# Designing a minibinder against a bacterial cysteine-rich domain

The target was a bacterial protein containing a small cysteine-rich domain.

Target sequence: MNYKFNQNKNCEFFPCHKMENTENFNCLFCYCPLYMLGNECGGKYKYTAGGIKDCSDCILPHIKDVGYDHIQKKMMEVIEIVRNEHLKEIGEEDKIISLK

Its site combined loops bearing Y3, N6, C27, C30 and Y31 with helical surfaces, including Y35, M36 and the stretch from Y68 to I90. The binder was a helical protein of 74 residues.

Starting binder sequence: QTILSLFRQGRHEEVASHLLAKILELHERRGLSPKMMKHAEIHFPSMVESMAEEMRRNPDIWEIMAERADPLLQ

Co-folded model of the target and the binder:
Amino acid sequence: MNYKFNQNKNCEFFPCHKMENTENFNCLFCYCPLYMLGNECGGKYKYTAGGIKDCSDCILPHIKDVGYDHIQKKMMEVIEIVRNEHLKEIGEEDKIISLK
Amino acid sequence: QTILSLFRQGRHEEVASHLLAKILELHERRGLSPKMMKHAEIHFPSMVESMAEEMRRNPDIWEIMAERADPLLQ
Repeated sequence: MNYKFNQNKNCEFFPCHKMENTENFNCLFCYCPLYMLGNECGGKYKYTAGGIKDCSDCILPHIKDVGYDHIQKKMMEVIEIVRNEHLKEIGEEDKIISLK
Repeated sequence: QTILSLFRQGRHEEVASHLLAKILELHERRGLSPKMMKHAEIHFPSMVESMAEEMRRNPDIWEIMAERADPLLQ
């Protein structure tokens, strides 16, 4: 298995976004790990009237190689959000410090 | 057991599982739809394998990330 690419053509949602060449459609990040980055995700998004981030028109995470690499470049930012949200949950918000 | 200790033991799939599970939990709280949650469940094993292989191929940067994620098991 190529660990940077996965395609499940038997998935009932495949392809879950319109893409001209489905051979390059990567299912590996069908839920995009960058969702929590909000405006900093680098993808295409809009917000609903209720404030929900809508990425239904975004193909970036599905583009073979390009999308994979983009997600890896932002992984540290994702890790920091995960850390900080967890620290809030366990009552250790005082340990949330600047990385820089 | 902490995330960093699991990483140093070479238990990369377990580290990936903890990280991805937490990411998904946070997405659900932010209103990610049931349809997208089903997508995450379908692809979760493949994402774990992919992230674990990234850890094997890029251990220096992933050790730094594991250290930052260390509180997740507290």

Nothing here was measured: all structures and outcomes were computed. Each candidate was made from, and compared with, the best design so far, called the reference. Edits always refer to the binder.

## The helical face and neighbouring loops

The first candidate, S46D/E54R/R68G/A69R, was annotated as affinity-reducing in the prediction. Binder R54 lost the glutamate's hydrogen bond to target Y68, bonding to Q72 instead. Glycine at 68 gave up contacts with target E80, R83 and L99. Binder D46 gained a hydrogen bond to target N6, and R69 a salt bridge to E80, but these apparently did not compensate.

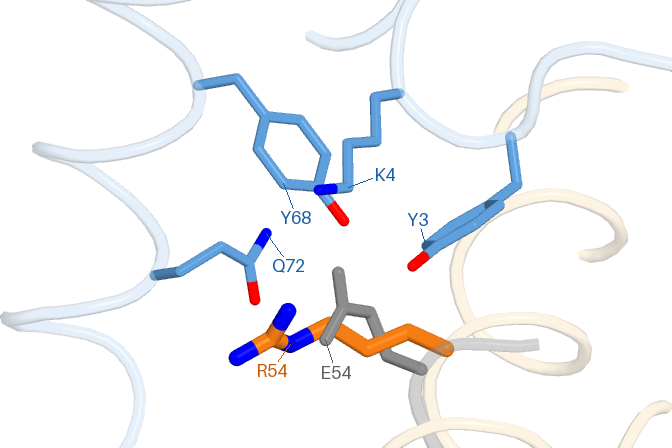
E54R near target Y3, Y68 and Q72, with the old side chain gray, the new one orange and target residues blue. Only one of the repeated predictions is pictured each time, with dashes for its possible hydrogen bonds; the text follows the consensus of the predictions, so the two can differ.

Following I23E/K38R/E67L, the binder was predicted to hold the target about as tightly as the reference. Position 23 exchanged target V78 for Y31, P33 and V82, while R38 lost the lysine's salt bridge to target E12. Position 67 only grazed target R83 either way.

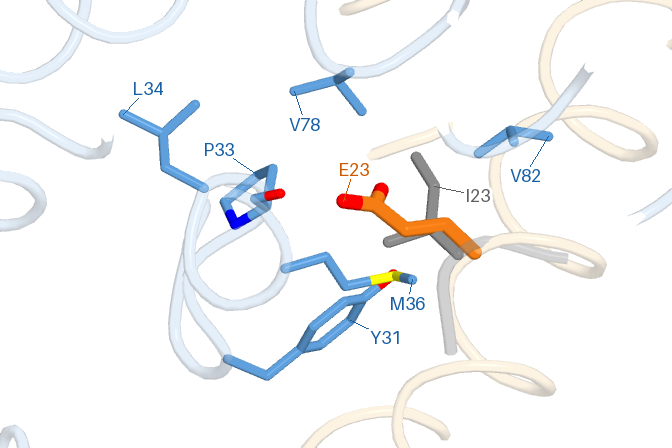
I23E among target Y31, P33, V78 and V82.

As a variant of the reference, L26E/E54D/W62F was about equally effective in the model. Binder E26 kept touching target M36 but brought negative charge near E85, and the smaller F62 left target M75. Binder D54 hydrogen-bonded to target Y3 and Y68, suggesting that a shorter acid could serve here.

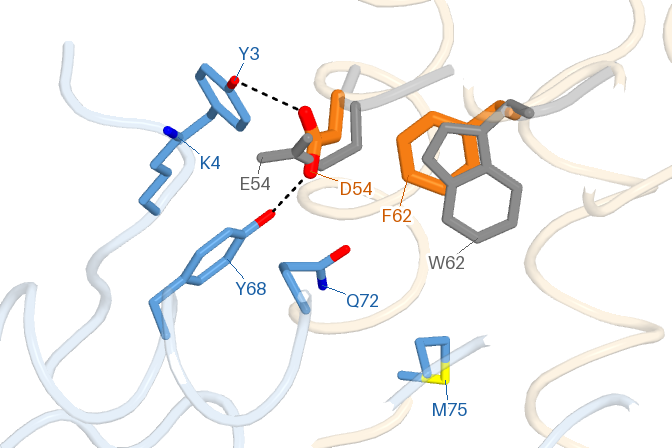
E54D and W62F with target Y3, Y68, Q72 and M75.

H43N was annotated as roughly neutral for predicted affinity. The histidine had rested against target N8, C27 and C30, whereas asparagine retained only C30. The ring's additional contacts therefore seemed to contribute little.

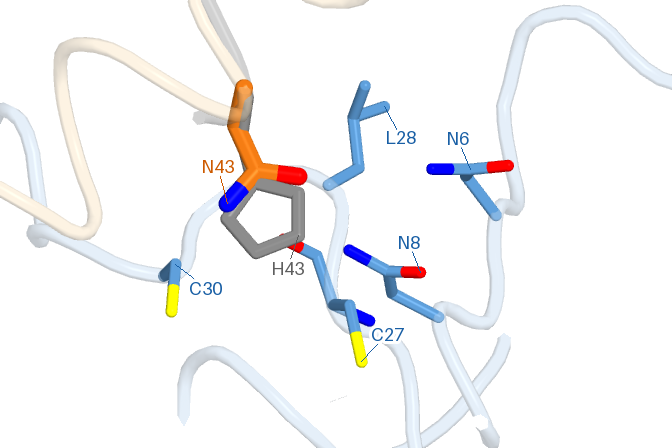
H43N beside target N8, C27 and C30.

## Around target Y31 and the hydrophobic patch

Following L32M, predicted binding stayed about the same. In this binder loop, flexible methionine kept the leucine's contact with target Y35 and reached Y31 too, although binder M47 lost target F29. Either hydrophobic residue appeared to suit these aromatic neighbours.

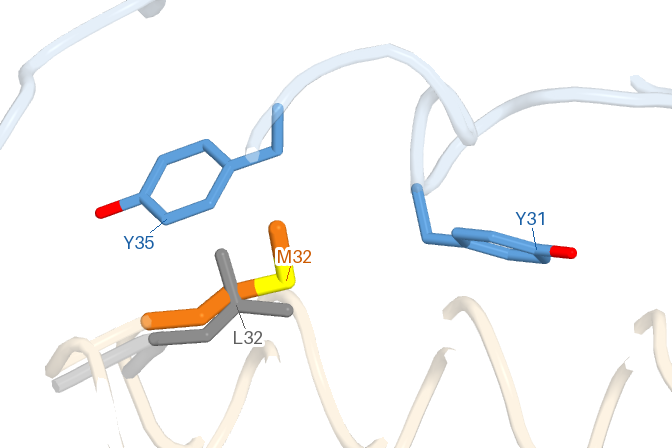
L32M beside target Y31 and Y35.

H27S made a stronger predicted binder and became the reference. In helix 2, histidine had lain against target Y31, P33, Y35 and M36. Serine kept both tyrosine contacts and hydrogen-bonded to Y31. Meanwhile, binder I23 reached target P33, L32 reached Y31, and R30 bonded to the target M36 backbone. A small hydroxyl-bearing side chain plausibly let its neighbours settle closer.

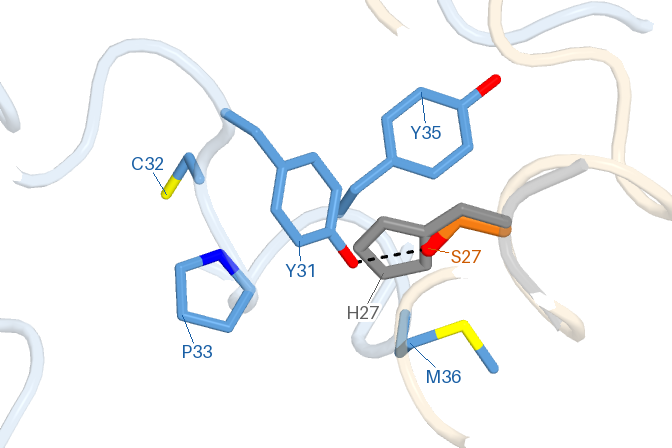
H27S among target Y31, P33, Y35 and M36.

The computed annotation for R29N/R57V/A69V was approximately affinity-neutral. Binder N29 lost the salt bridge to target E89, while V57 still touched target Y3. In helix 4, V69 met target I79 and V82, where alanine had only brushed I79. That hydrophobic gain may have offset the loss, or neither mattered much.

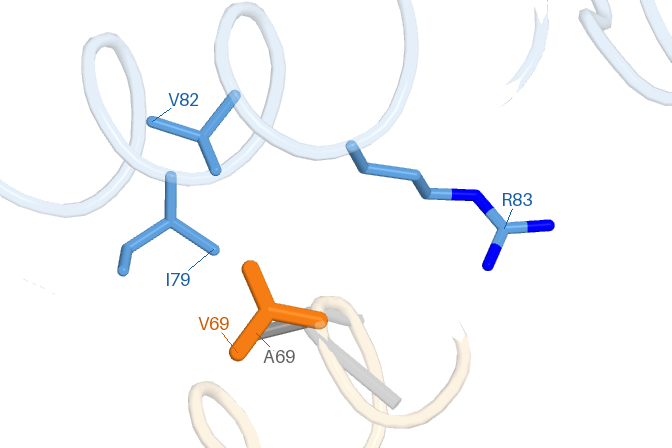
A69V near target I79, V82 and R83.

## Helix 3 and the cysteine-rich loops

Following L26E/K38R/H39A/H43Q, the binder was expected to bind more tightly, and all these edits were carried forward. Binder Q43 replaced histidine's contact with target C30 by hydrogen bonds to N6 and the C27 backbone. Binder A39 retained target C30 but shed F13 and C16, R38 left F13, and E26 lost V82 while sitting near the like-charged E85. Glutamine's long, neutral amide offered a plausible explanation, though its contribution was never isolated.

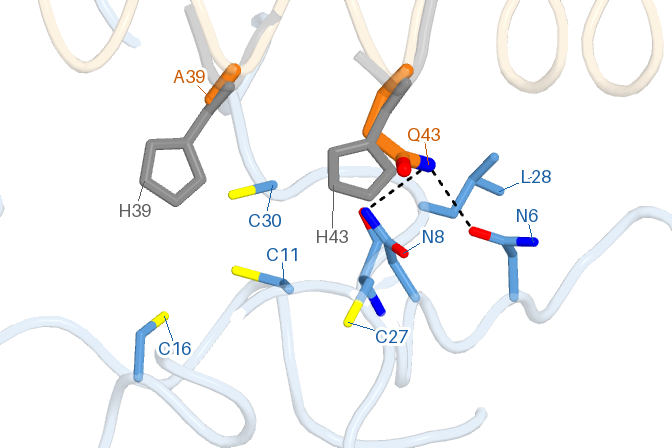
H43Q and H39A with target N6, C16, C27 and C30.

S46K was about as effective as the reference in the prediction. Serine had skimmed target N6 and L28, and the longer lysine lay against N6. Binder S50 lost its hydrogen bond to target Y68, so the added contact came with a loss nearby.

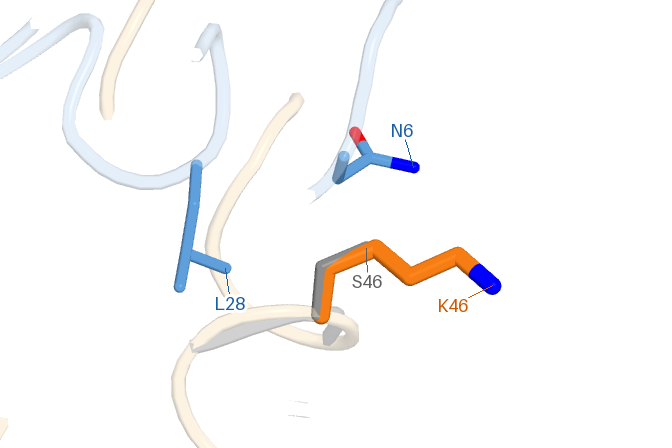
S46K beside target N6 and L28.

K22D/Q43R/E49M was annotated as strongly affinity-reducing in the prediction. No reliable bound arrangement emerged, so new contacts could not be read. Previously, binder K22 had touched target V82, Q43 had bonded to N6 and C27, and E49 had lacked a lasting partner. Arginine might have crowded the loop, or D22 might have been repelled by nearby target glutamates, but the cause remained unresolved.

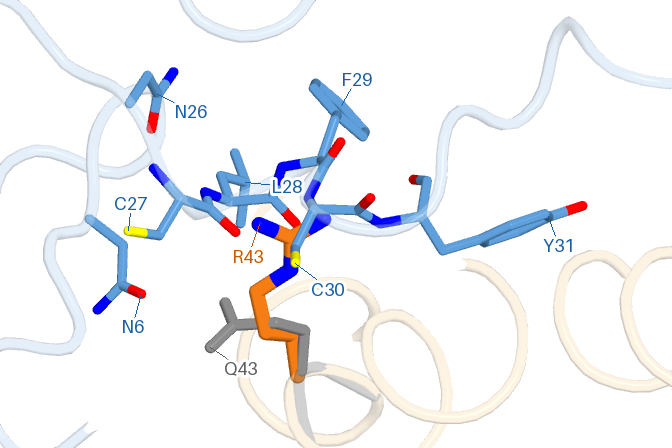
Q43R laid onto the earlier design's pose, near target N6, C27, L28 and C30.

Following V15A/K35R/N58R, modelled binding tightened, and this candidate became the reference. Positions 15 and 58 had no persistent target partner before or after, and R35 merely came within grazing distance of target F13 and C16. Elsewhere, binder L19 gained target I79, E26 gained V82, and binder M36 gained C30, while I23 lost Y31. The edited residues' own contacts did not explain the improvement.

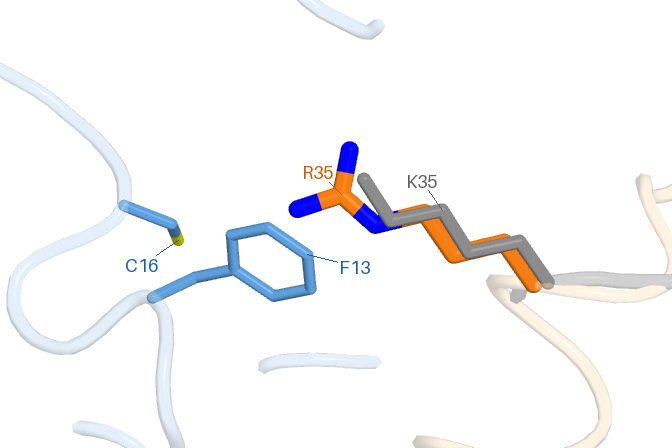
K35R near target F13 and C16.

## The flanking helices and the central loop

As a variant, E67A matched the reference fairly closely in predicted affinity. Both side chains only brushed target R83, and although neighbouring binder R68 lost some packing against target E80, the acid at 67 seemed dispensable.

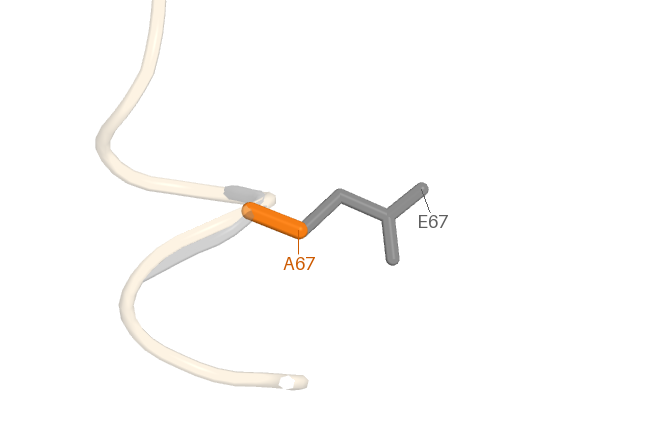
E67A, with no target residue close enough to be drawn.

The predicted annotation for S27N was affinity-reducing. Asparagine hydrogen-bonded to the backbone of target P33 and M36 and touched Y35, but abandoned serine's bond and packing with Y31. Binder M36 also lost target C30. Together with the histidine result, this suggested that small size and engagement of Y31 mattered more than additional hydrogen bonds.

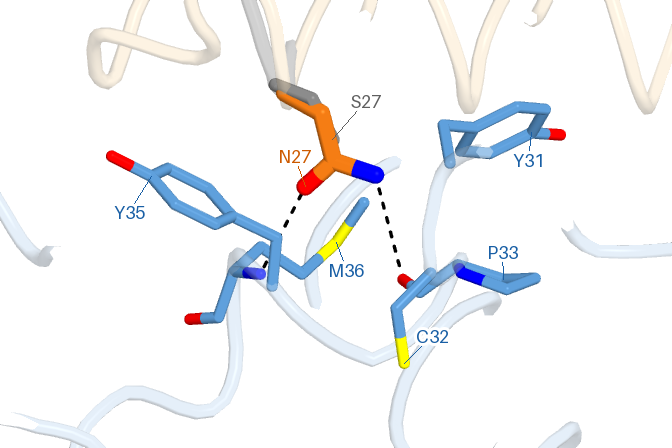
S27N among target Y31, P33, Y35 and M36.

Following I23N/R35M/A40V/R57K, the binder was predicted to bind far less tightly. Binder N23 traded hydrophobic contacts with target M36 and V78 for hydrogen bonds to Y31 and the P33 backbone. Binder M35 lost the arginine's faint contacts, V40 put more bulk against target Y31, and K57 bonded to Y3 but approached the like-charged K4. Since glutamate at 23 had been tolerated in an earlier combination, polarity there could not simply take the blame.

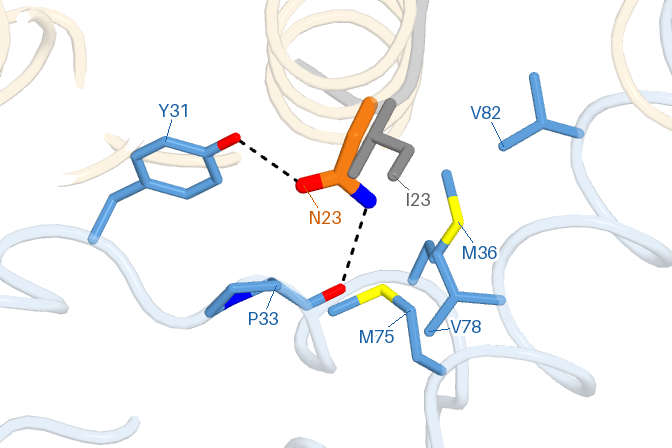
I23N among target Y31, P33, M36 and V78.

S17Q/Q43N/L73F was a much weaker binder in the model. Positions 17 and 73 remained without stable target contacts. The shorter N43 touched only target C30, losing glutamine's bonds to N6 and C27 and its contact with L28. Insufficient reach would fit asparagine's earlier tie with histidine, although indirect effects of the other edits remained possible.

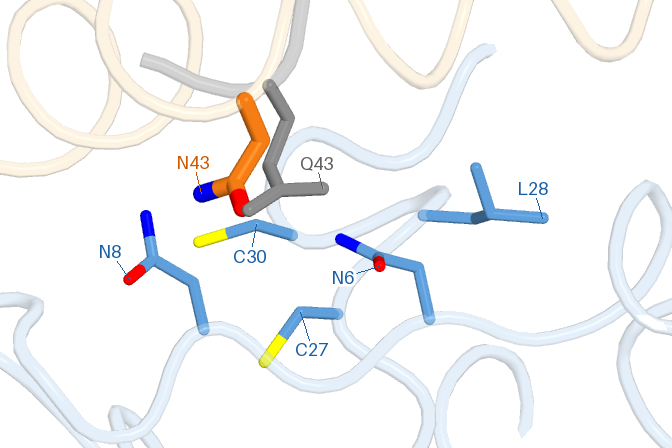
Q43N near target N6, C27, L28 and C30.

E26W was annotated as about neutral for computed affinity. Tryptophan kept target M36, V82 and E85, removed the like-charge pairing with E85, and extended to H86 and E89. However, binder I23 lost target M36, and binder M36 lost C30. Covering more surface brought no evident benefit.

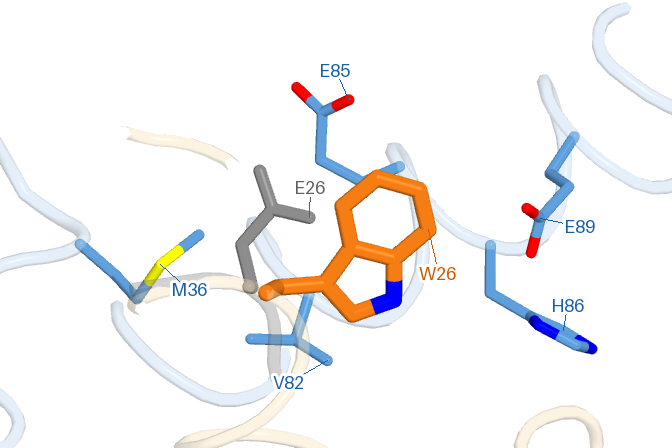
E26W against target M36, V82, E85, H86 and E89.

Following Q43H/M65K/P71D, predicted binding weakened. Binder H43 again touched only target C30, giving up the bonds to N6 and C27. Binder K65 placed a charge beside hydrophobic target M76 and I79 and lost M75, while D71 gained a salt bridge to target R83. The changes at 43 or 65 could each have outweighed that gain.

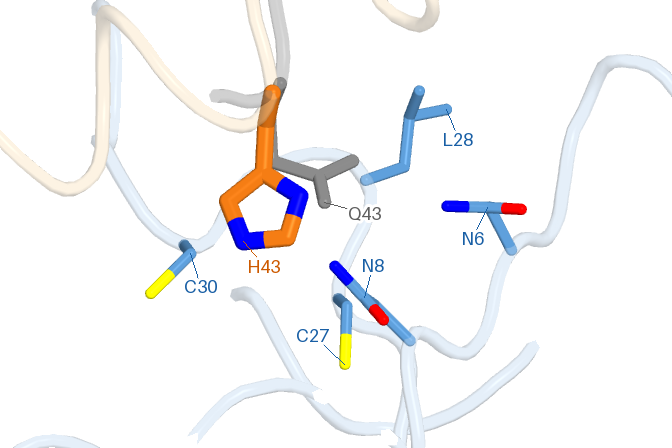
Q43H near target N6, C27, L28 and C30.

## The assembled interface

The best design overall was the V15A/K35R/N58R candidate, which also carried H27S and L26E/K38R/H39A/H43Q. Its predicted binding was far better than the starting design's, and its interface was modelled with confidence.

Final binder sequence: QTILSLFRQGRHEEAASHLLAKILEESERRGLSPRMMRAAEIQFPSMVESMAEEMRRRPDIWEIMAERADPLLQ

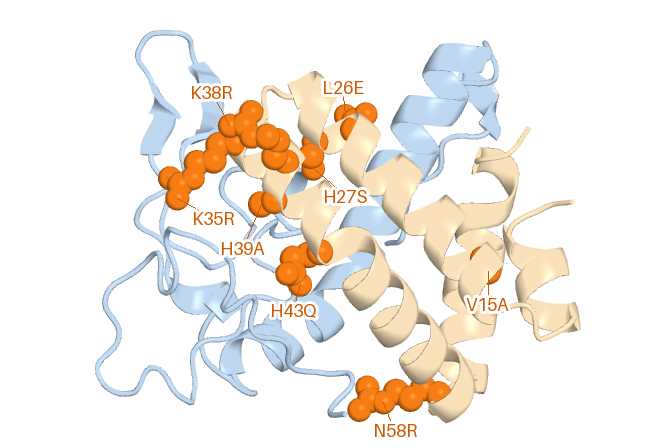
The final complex, with the target pale blue, the binder pale orange and side chains differing from the start as orange spheres.

The predictions favored a small hydrogen-bonding residue at binder position 27, with serine engaging target Y31. This was the clearest preference, because single edits isolated it. They also favored designs with glutamine at 43, reaching target N6 and the C27 backbone, although that evidence came from combined edits.

Around these positions, the favored design surrounded target Y31 with nonpolar binder L24, L32, A40 and M47. Binder L19, I23, M51, W62, M65 and L72 covered the hydrophobic patch from target M75 to V82. An acid at binder 54 bonded to target Y68, and binder R30 and R68 paired with target E85 and E80. Most of these contacts were never tested individually. Positions 26, 32, 46 and 67 tolerated the alternatives tried singly.

The predictions argued against histidine or asparagine at 27 and, less conclusively, against replacing Q43, putting lysine at 65, or removing E54 and R68 together. New hydrogen bonds and salt bridges did not reliably help when they came at the cost of existing contacts.